Client: Which surface of the target, a DUF3293 domain-containing protein from Leptospira, does this nanobody cover?
The target is: MDSYLKTRYLVFEPNLSIFAESFNPTLDRFLKEHGKKEWAYLTAFNPRSEVISSEKNRRRNDELKQELDGYSIFEGEGKGDDPDWIPESSFLVLGISERKAILLGKKFQQNAILIGRIGCRSKLKFLY
The starting nanobody is: QVQLVETGGGLVQAGGSLRLSCAASGNISSINYMGWFRQAPGKQRELVAAINRGGRANYADSVKGRFTISRDNTKGSVYLQMNSLKPEDTAVYYCAALRVIALNSLQVYWGRGTQVTVSS

In silico complex, binder last:
């Protein structure tokens, strides 16, 4: 029986792990505590899935963070099963609509974003 | 390596239907999603539909309600049923298998593509 690999989407504080296509009662409680129903997990790293320098990635994430001014954001990183792949520094964003999250992902040339709503499975949304 | 074999493209009148098929073989245990992308002349390649291993589907807005992606668990095949076809659906359709490495780090295996032409 084969199982597929799962990328782990970490939030450093409050120490959460998120997986695509999954329910997450801990995240649901966190959303409720903040009075929010929707969320996204976003990065500006590696536009179009092309690896670029650490300095360029940091600058791109600084720009994304500026675009997220006004939202409650929490830092984390996306890490898959490939130990050679550098984790992608990312933000959990509370209270952001799916439409706004898609617009930001496209602006930063991202091929996917992670989105969700309280009580629902998370969704990996492809932006090609 | 993952190999993708596509069938089912062709010419169809507007309002008609077409069914695309894709068989995946090779090391498919690491594949998180399979799907269909399309590219019309002079346009960027765009997602049409994708389906995960559990059967949950994701569609482009332009095809919702008209196209249905499905999979056959016994054969490892993925299908795209295209109904109510429009001239704007004319494109080369590519089967794709996607391995999600990190949030924005995808490894994509592509088929050779199949032409779909919808005449008015």
């Amino acid at each position: 029986m084969d199982s597929y690999l799962k990328t782990r989407y970490l939030v450093f504080e409050p120490n959460l792990s998120i997986f695509a296509e999954s329910f997450n009662p801990t995240l649901d409680r966190f959303l409720k505590e903040h009075g929010k129903k929707e969320w996204a997990y976003l990065t500006a790293f590696n536009p179009r899935s092309e690896v670029i320098s650490s300095e360029k990635n940091r600058r791109r994430n600084d720009e994304l963070k500026q675009e997220l001014d006004g939202y409650s954001i929490f830092e984390g990183e996306g890490k898959g099963d490939d130990p050679d792949w550098i984790p992608e520094s990312s933000f959990l964003v509370l209270g952001i609509s799916e439409r706004k999250a898609i617009l930001l992902g496209k602006k930063f040339q991202q091929n996917a974003i992670l989105i969700g709503r309280i009580g629902c499975r998370s969704k990996l949304k492809f932006l090609y | 390596q993952v190999q993708l074999v596509e069938t089912g493209g062709g010419l169809v009148q507007a309002g008609g239907s077409l069914r695309l098929s894709c068989a995946a073989s090779g090391n498919i245990s690491s594949i998180n999603y399979m799907g269909w992308f399309r590219q019309a002349p002079g346009k960027q390649r765009e997602l049409v539909a994708a389906i995960n291993r559990g059967g949950r589907a994701n569609y482009a807005d332009s095809v919702k309600g008209r196209f249905t992606i499905s999979r056959d668990n016994t054969k490892g095949s993925v299908y795209l049923q295209m109904n109510s076809l429009k001239p704007e659906d004319t494109a080369v359709y590519y089967c794709a298998a996607l391995r999600v490495i990190a949030l924005n780090s995808l490894q994509v295996y592509w088929g050779r593509g199949t032409q779909v032409t919808v005449s008015s």

Consultant: It covers several strands, their neighboring loops and the N-terminal helix. CDR3 reaches target Y9, W85 and E88, while CDR and framework residues meet target L124, F126 and Y128. Numbering is sequential along each chain, with no antibody scheme. All structures and outcomes here are computed predictions about the interface, not measurements.

Client: What does R53K+N104K do? Binder R53 in CDR2 rests on target Y4, and N104 in CDR3 hydrogen-bonds to target Q110 and the backbones of F45, N46 and N111.

Consultant: It ranks worse than the start, with no reliable pose. Lysine probably cannot reproduce the compact amide's hydrogen bonds, though either replacement could be responsible.

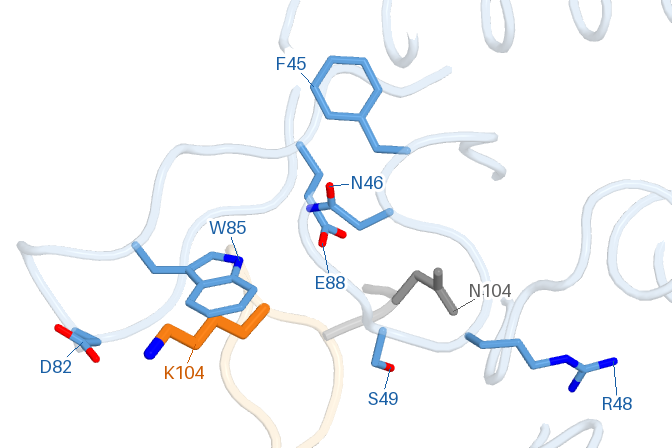
N104K on the earlier pose near target F45, N46 and E88, with the old side chain gray, the new orange and the target blue. These views use one predicted model apiece and draw its polar contacts as dashes; the discussion ignores those that don't recur across predictions.

Client: And Y33K+R99V? Binder Y33 in CDR1 hydrogen-bonds to target E21 and lies against L124 and F126, while R99 in CDR3 grazes target D82.

Consultant: Computed binding goes down, and the placement is uncertain. Losing a ring that serves both polar and hydrophobic partners may be the cost, but it is not tested alone.

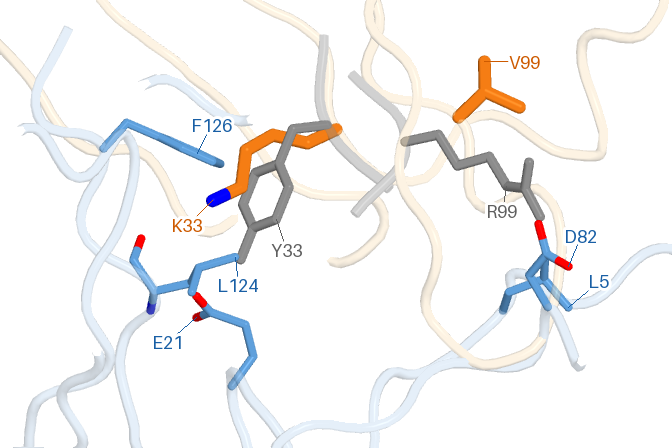
Y33K+R99V on the earlier pose, with target E21, D82, L124 and F126.

Client: What about N52V+A102G? Binder N52 in CDR2 brushes target E21, and A102 in CDR3 sits against target E88.

Consultant: The variant ranks about the same. V52 meets target Y4, L5 and E21, and binder R56 gains a salt bridge to E21. G102 makes only faint contacts, and CDR3 loses hydrogen bonds, so gains and losses may cancel. The start remains the running best.

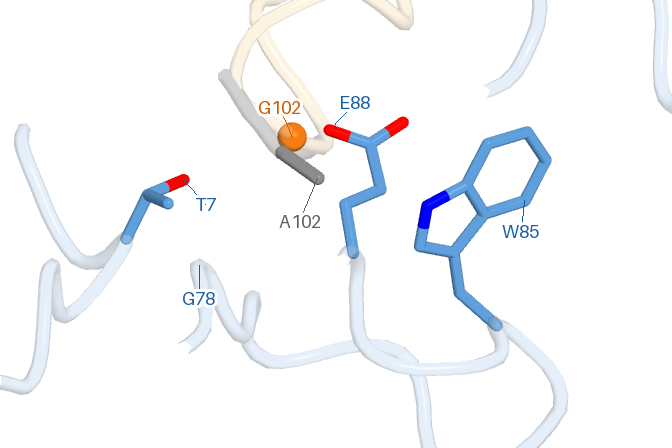
A102G with target T7, W85 and E88.

Client: How does N32F+S105V fare? Binder N32 in CDR1 skims target Y4 and L5, while S105 in CDR3 hydrogen-bonds to target W85 and E88.

Consultant: It is predicted to diminish binding, and no dependable pose emerges. Valine lacks the hydroxyl for those bonds, although the bulky phenylalanine could also contribute.

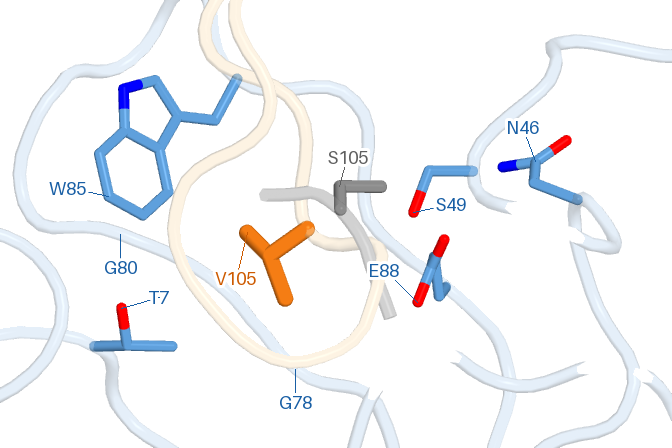
S105V with target S49, W85 and E88.

Client: Take L106R. This CDR3 leucine contacts target N111, F126 and Y128, and its backbone bonds to S49.

Consultant: It ranks worse, without a trustworthy pose. A charged side chain probably suits this largely aromatic patch poorly.

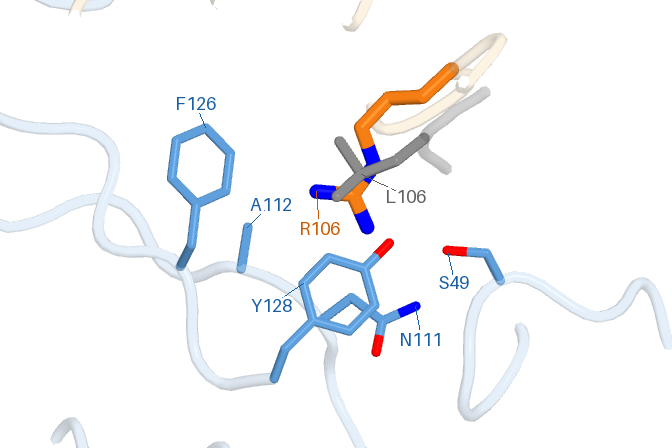
L106R on the earlier pose, with target N111, F126 and Y128.

Client: What happens with L103G? This CDR3 leucine nestles among target Y9, Y41, L42, T43, I113 and L114, with a backbone bond to E88.

Consultant: Computed binding goes up, making this the running best. Those contacts vanish, and the glycine backbone hydrogen-bonds to target Y9. Binder A102 gains contact with target W85, V100 trades its bond to target T7 for packing, and N104 switches a backbone partner from target F45 to Y41. Glycine's small size and flexibility seem to let the loop reseat.

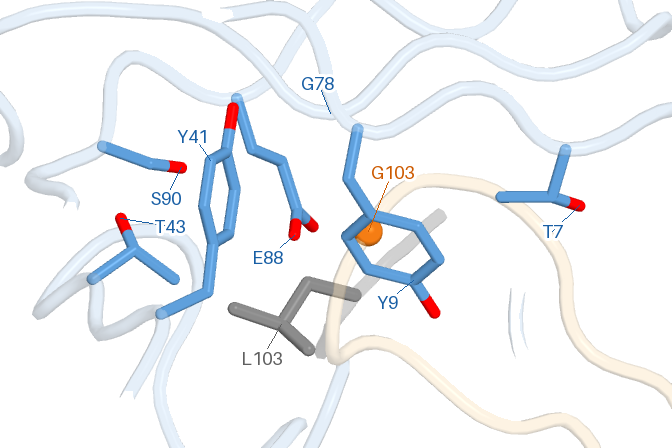
L103G with target Y9, Y41, T43 and E88.

Client: And R56E+L106F on that design? Binder R56 in CDR2 lies against the like-charged target R121, and L106 touches target N111, A112, F126 and Y128.

Consultant: That variant ranks worse. E56 forms a salt bridge with target R121 but sits near the negative E21, perhaps trading one repulsion for another. F106 reaches target L124 yet loses N111 and Y128, so the ring may fit less well.

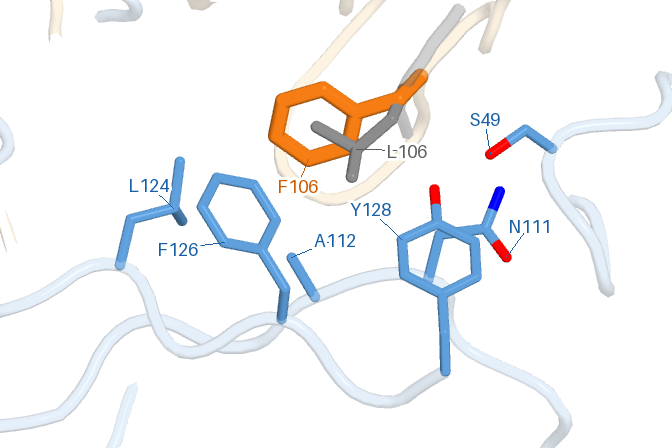
L106F with target N111, L124, F126 and Y128.

Client: What of N52Q+N104Q? Binder N52 now hydrogen-bonds to target Y4, and N104 to the backbones of target Y41 and A112.

Consultant: Computed binding is essentially unchanged, so the running best stays. Q52 rests against target E21 instead. Q104 keeps the Y41 bond, loses the A112 bond and adds contact with I113. Both sites appear to tolerate a longer amide.

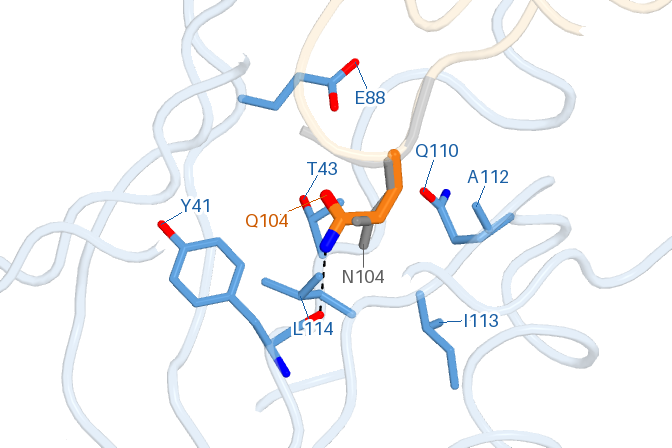
N104Q with target Y41, T43, A112 and I113.

Client: Consider R99N+A102N. Binder R99 grazes target D82, and A102 lies against target W85 and E88.

Consultant: The pair ranks far worse and has no credible pose. Asparagine may crowd a spot that accepts alanine or glycine, though losing the arginine could matter too.

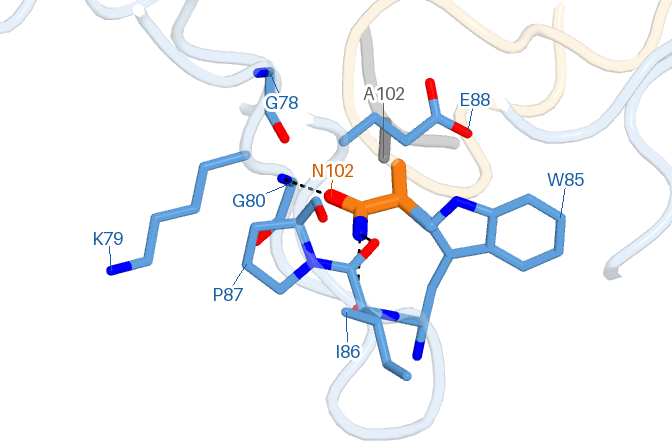
A102N with target G80, W85 and E88.

Client: How about S105L? The binder's serine touches target S49 and W85 and hydrogen-bonds to E88.

Consultant: Computed binding goes down sharply, leaving the pose unresolved. This single replacement suggests that the site needs something small and polar, consistent with the earlier valine variant.

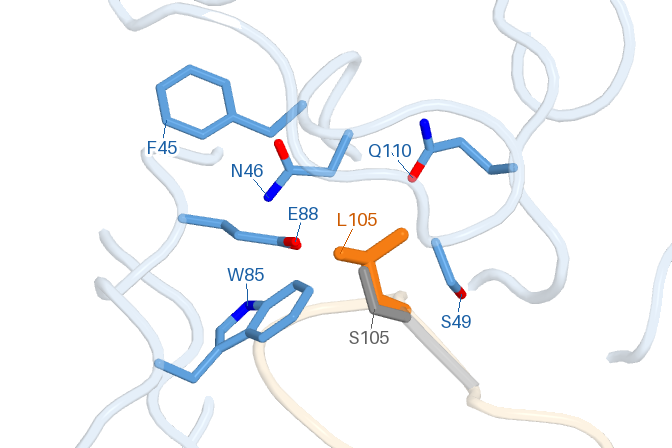
S105L with target S49, W85 and E88.

Client: And G103V+L106F? Binder G103 bonds through its backbone to target Y9, while L106 sits against target F126 and Y128.

Consultant: It ranks far worse, with no convincing placement. F106 kept a pose in its earlier pairing, so suspicion falls on the branched valine, which may obstruct the reseated loop.

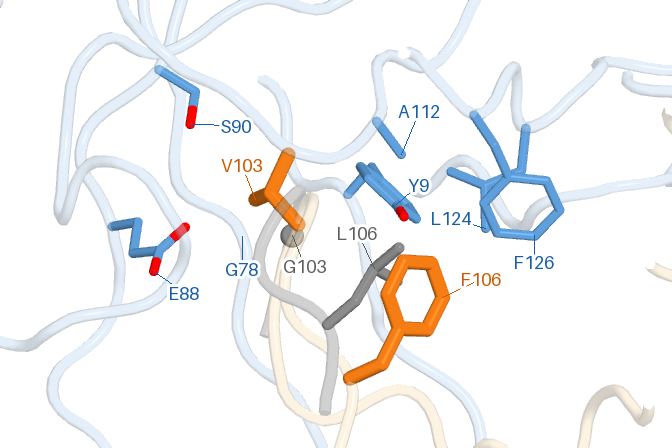
G103V+L106F with target Y9, E88, L124 and F126.

Client: What does I28L+R53N do? Binder I28 in CDR1 has no lasting target contact, and R53 now leans on target D2.

Consultant: It is predicted to boost binding and becomes the running best. L28 still makes no consistent contact, N53 only brushes target S3, and binder N104 loses its bond to target Y41. The contacts do not explain the gain.

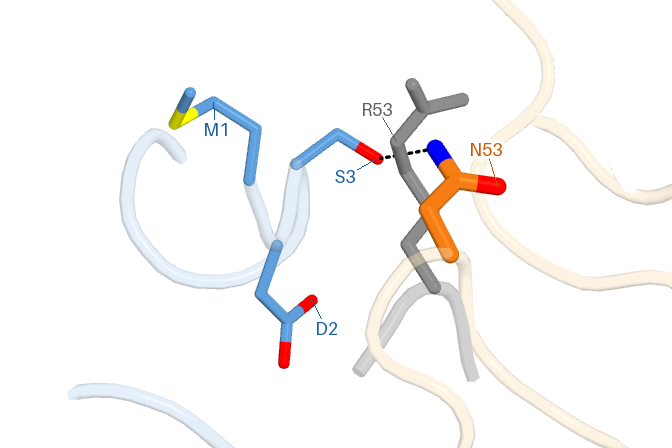
R53N with target M1, D2 and S3.

Client: What about R56K+V100I? Binder R56 still lies beside target R121, and V100 in CDR3 rests on target T7.

Consultant: Computed binding goes up greatly, giving a new running best. K56 has no persistent target contact, while I100 spans target T7 and L124. Binder N32 gains a backbone bond to target Y4, and N52 bonds to target E21. Reduced repulsion and fuller hydrophobic packing may both help, but their shares cannot be separated.

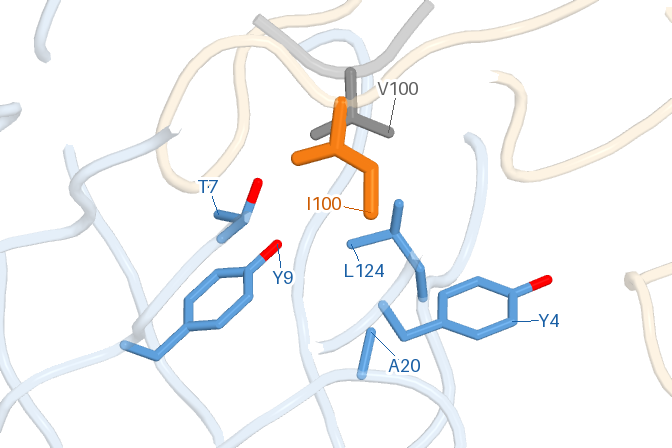
V100I with target T7, Y9 and L124.

Client: Take N53R+L98P. Binder N53 now hydrogen-bonds to target S3 and, through its backbone, Y4. L98 in CDR3 contacts target F126.

Consultant: This ranks far worse, and the pose is unreliable. Earlier designs accommodated R53, so proline distorting the base of CDR3 seems the likelier cause, though losing the S3 bond may add to it.

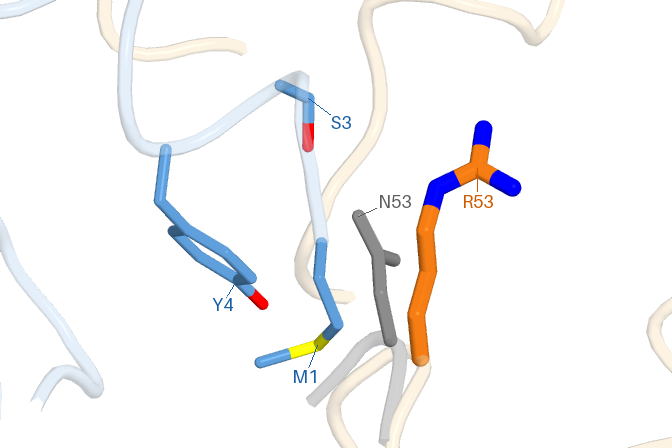
N53R on the earlier pose, with target M1, S3 and Y4.

Client: And S29F+R99T? Binder S29 in CDR1 skims target S3 and K6, and R99 now forms a salt bridge with target D81.

Consultant: The pair is predicted to diminish binding severely. F29 only grazes target S3, and T99 only L5. The salt bridge disappears, and binder N32 and Y33 lose their hold on target Y4. Either loss could account for the drop.

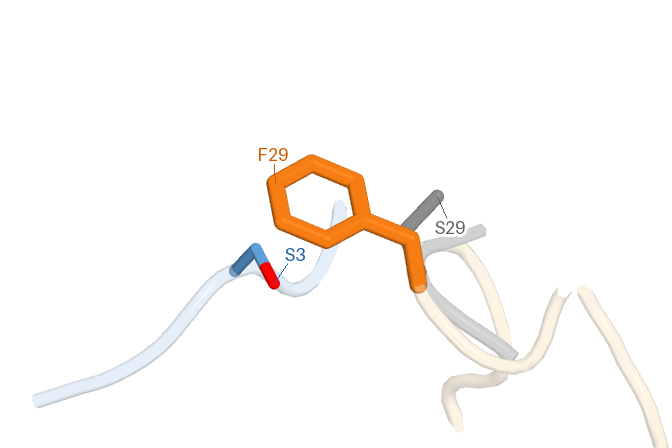
S29F, with the old binder laid onto the new pose, beside target S3.

Client: Which design is best overall?

Consultant: The one carrying I28L+R53N+R56K+V100I+L103G. It ranks far better than the start, and its predicted interface is confident.
Its sequence is: QVQLVETGGGLVQAGGSLRLSCAASGNLSSINYMGWFRQAPGKQRELVAAINNGGKANYADSVKGRFTISRDNTKGSVYLQMNSLKPEDTAVYYCAALRIIAGNSLQVYWGRGTQVTVSS

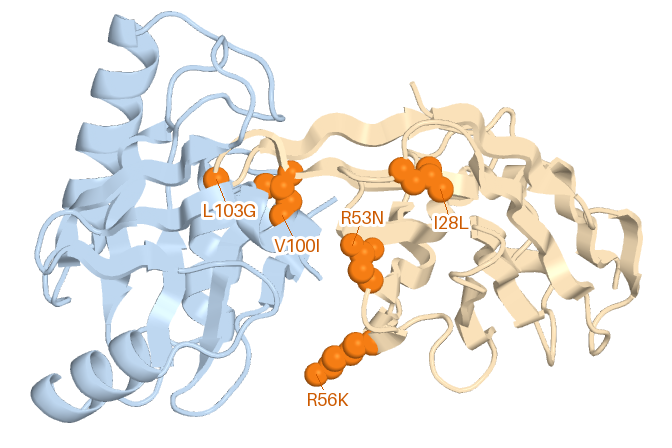
The whole final complex, with the target pale blue, the binder pale orange and side chains that differ from the start as orange spheres.

Client: So what does this target want from a binder?

Consultant: The predictions favor a CDR3 with small residues at 102 and 103, especially glycine against target Y9, an amide at 104 for the target's backbone, and serine at 105 for target E88. Only 103, 105 and 106 have single replacements behind them, so the other preferences are less certain.

Around target L124, F126 and Y128, they favor hydrophobic side chains: binder Y33, L98, I100 and L106, supported by framework F37 and L47. At the edges, binder N32 and N53 hydrogen-bond to the target's N-terminal helix, Y33 and N52 bond to target E21, and R99 pairs with target D81. Every variant replacing R99 ranks worse, though always with a second replacement.

The predictions argue most clearly against a bulky hydrophobic residue at binder position 105 and arginine at 106. More tentatively, they disfavor proline at 98, lysine at 33 or 104, valine at 103, phenylalanine at 106, and arginine at 56 facing target R121.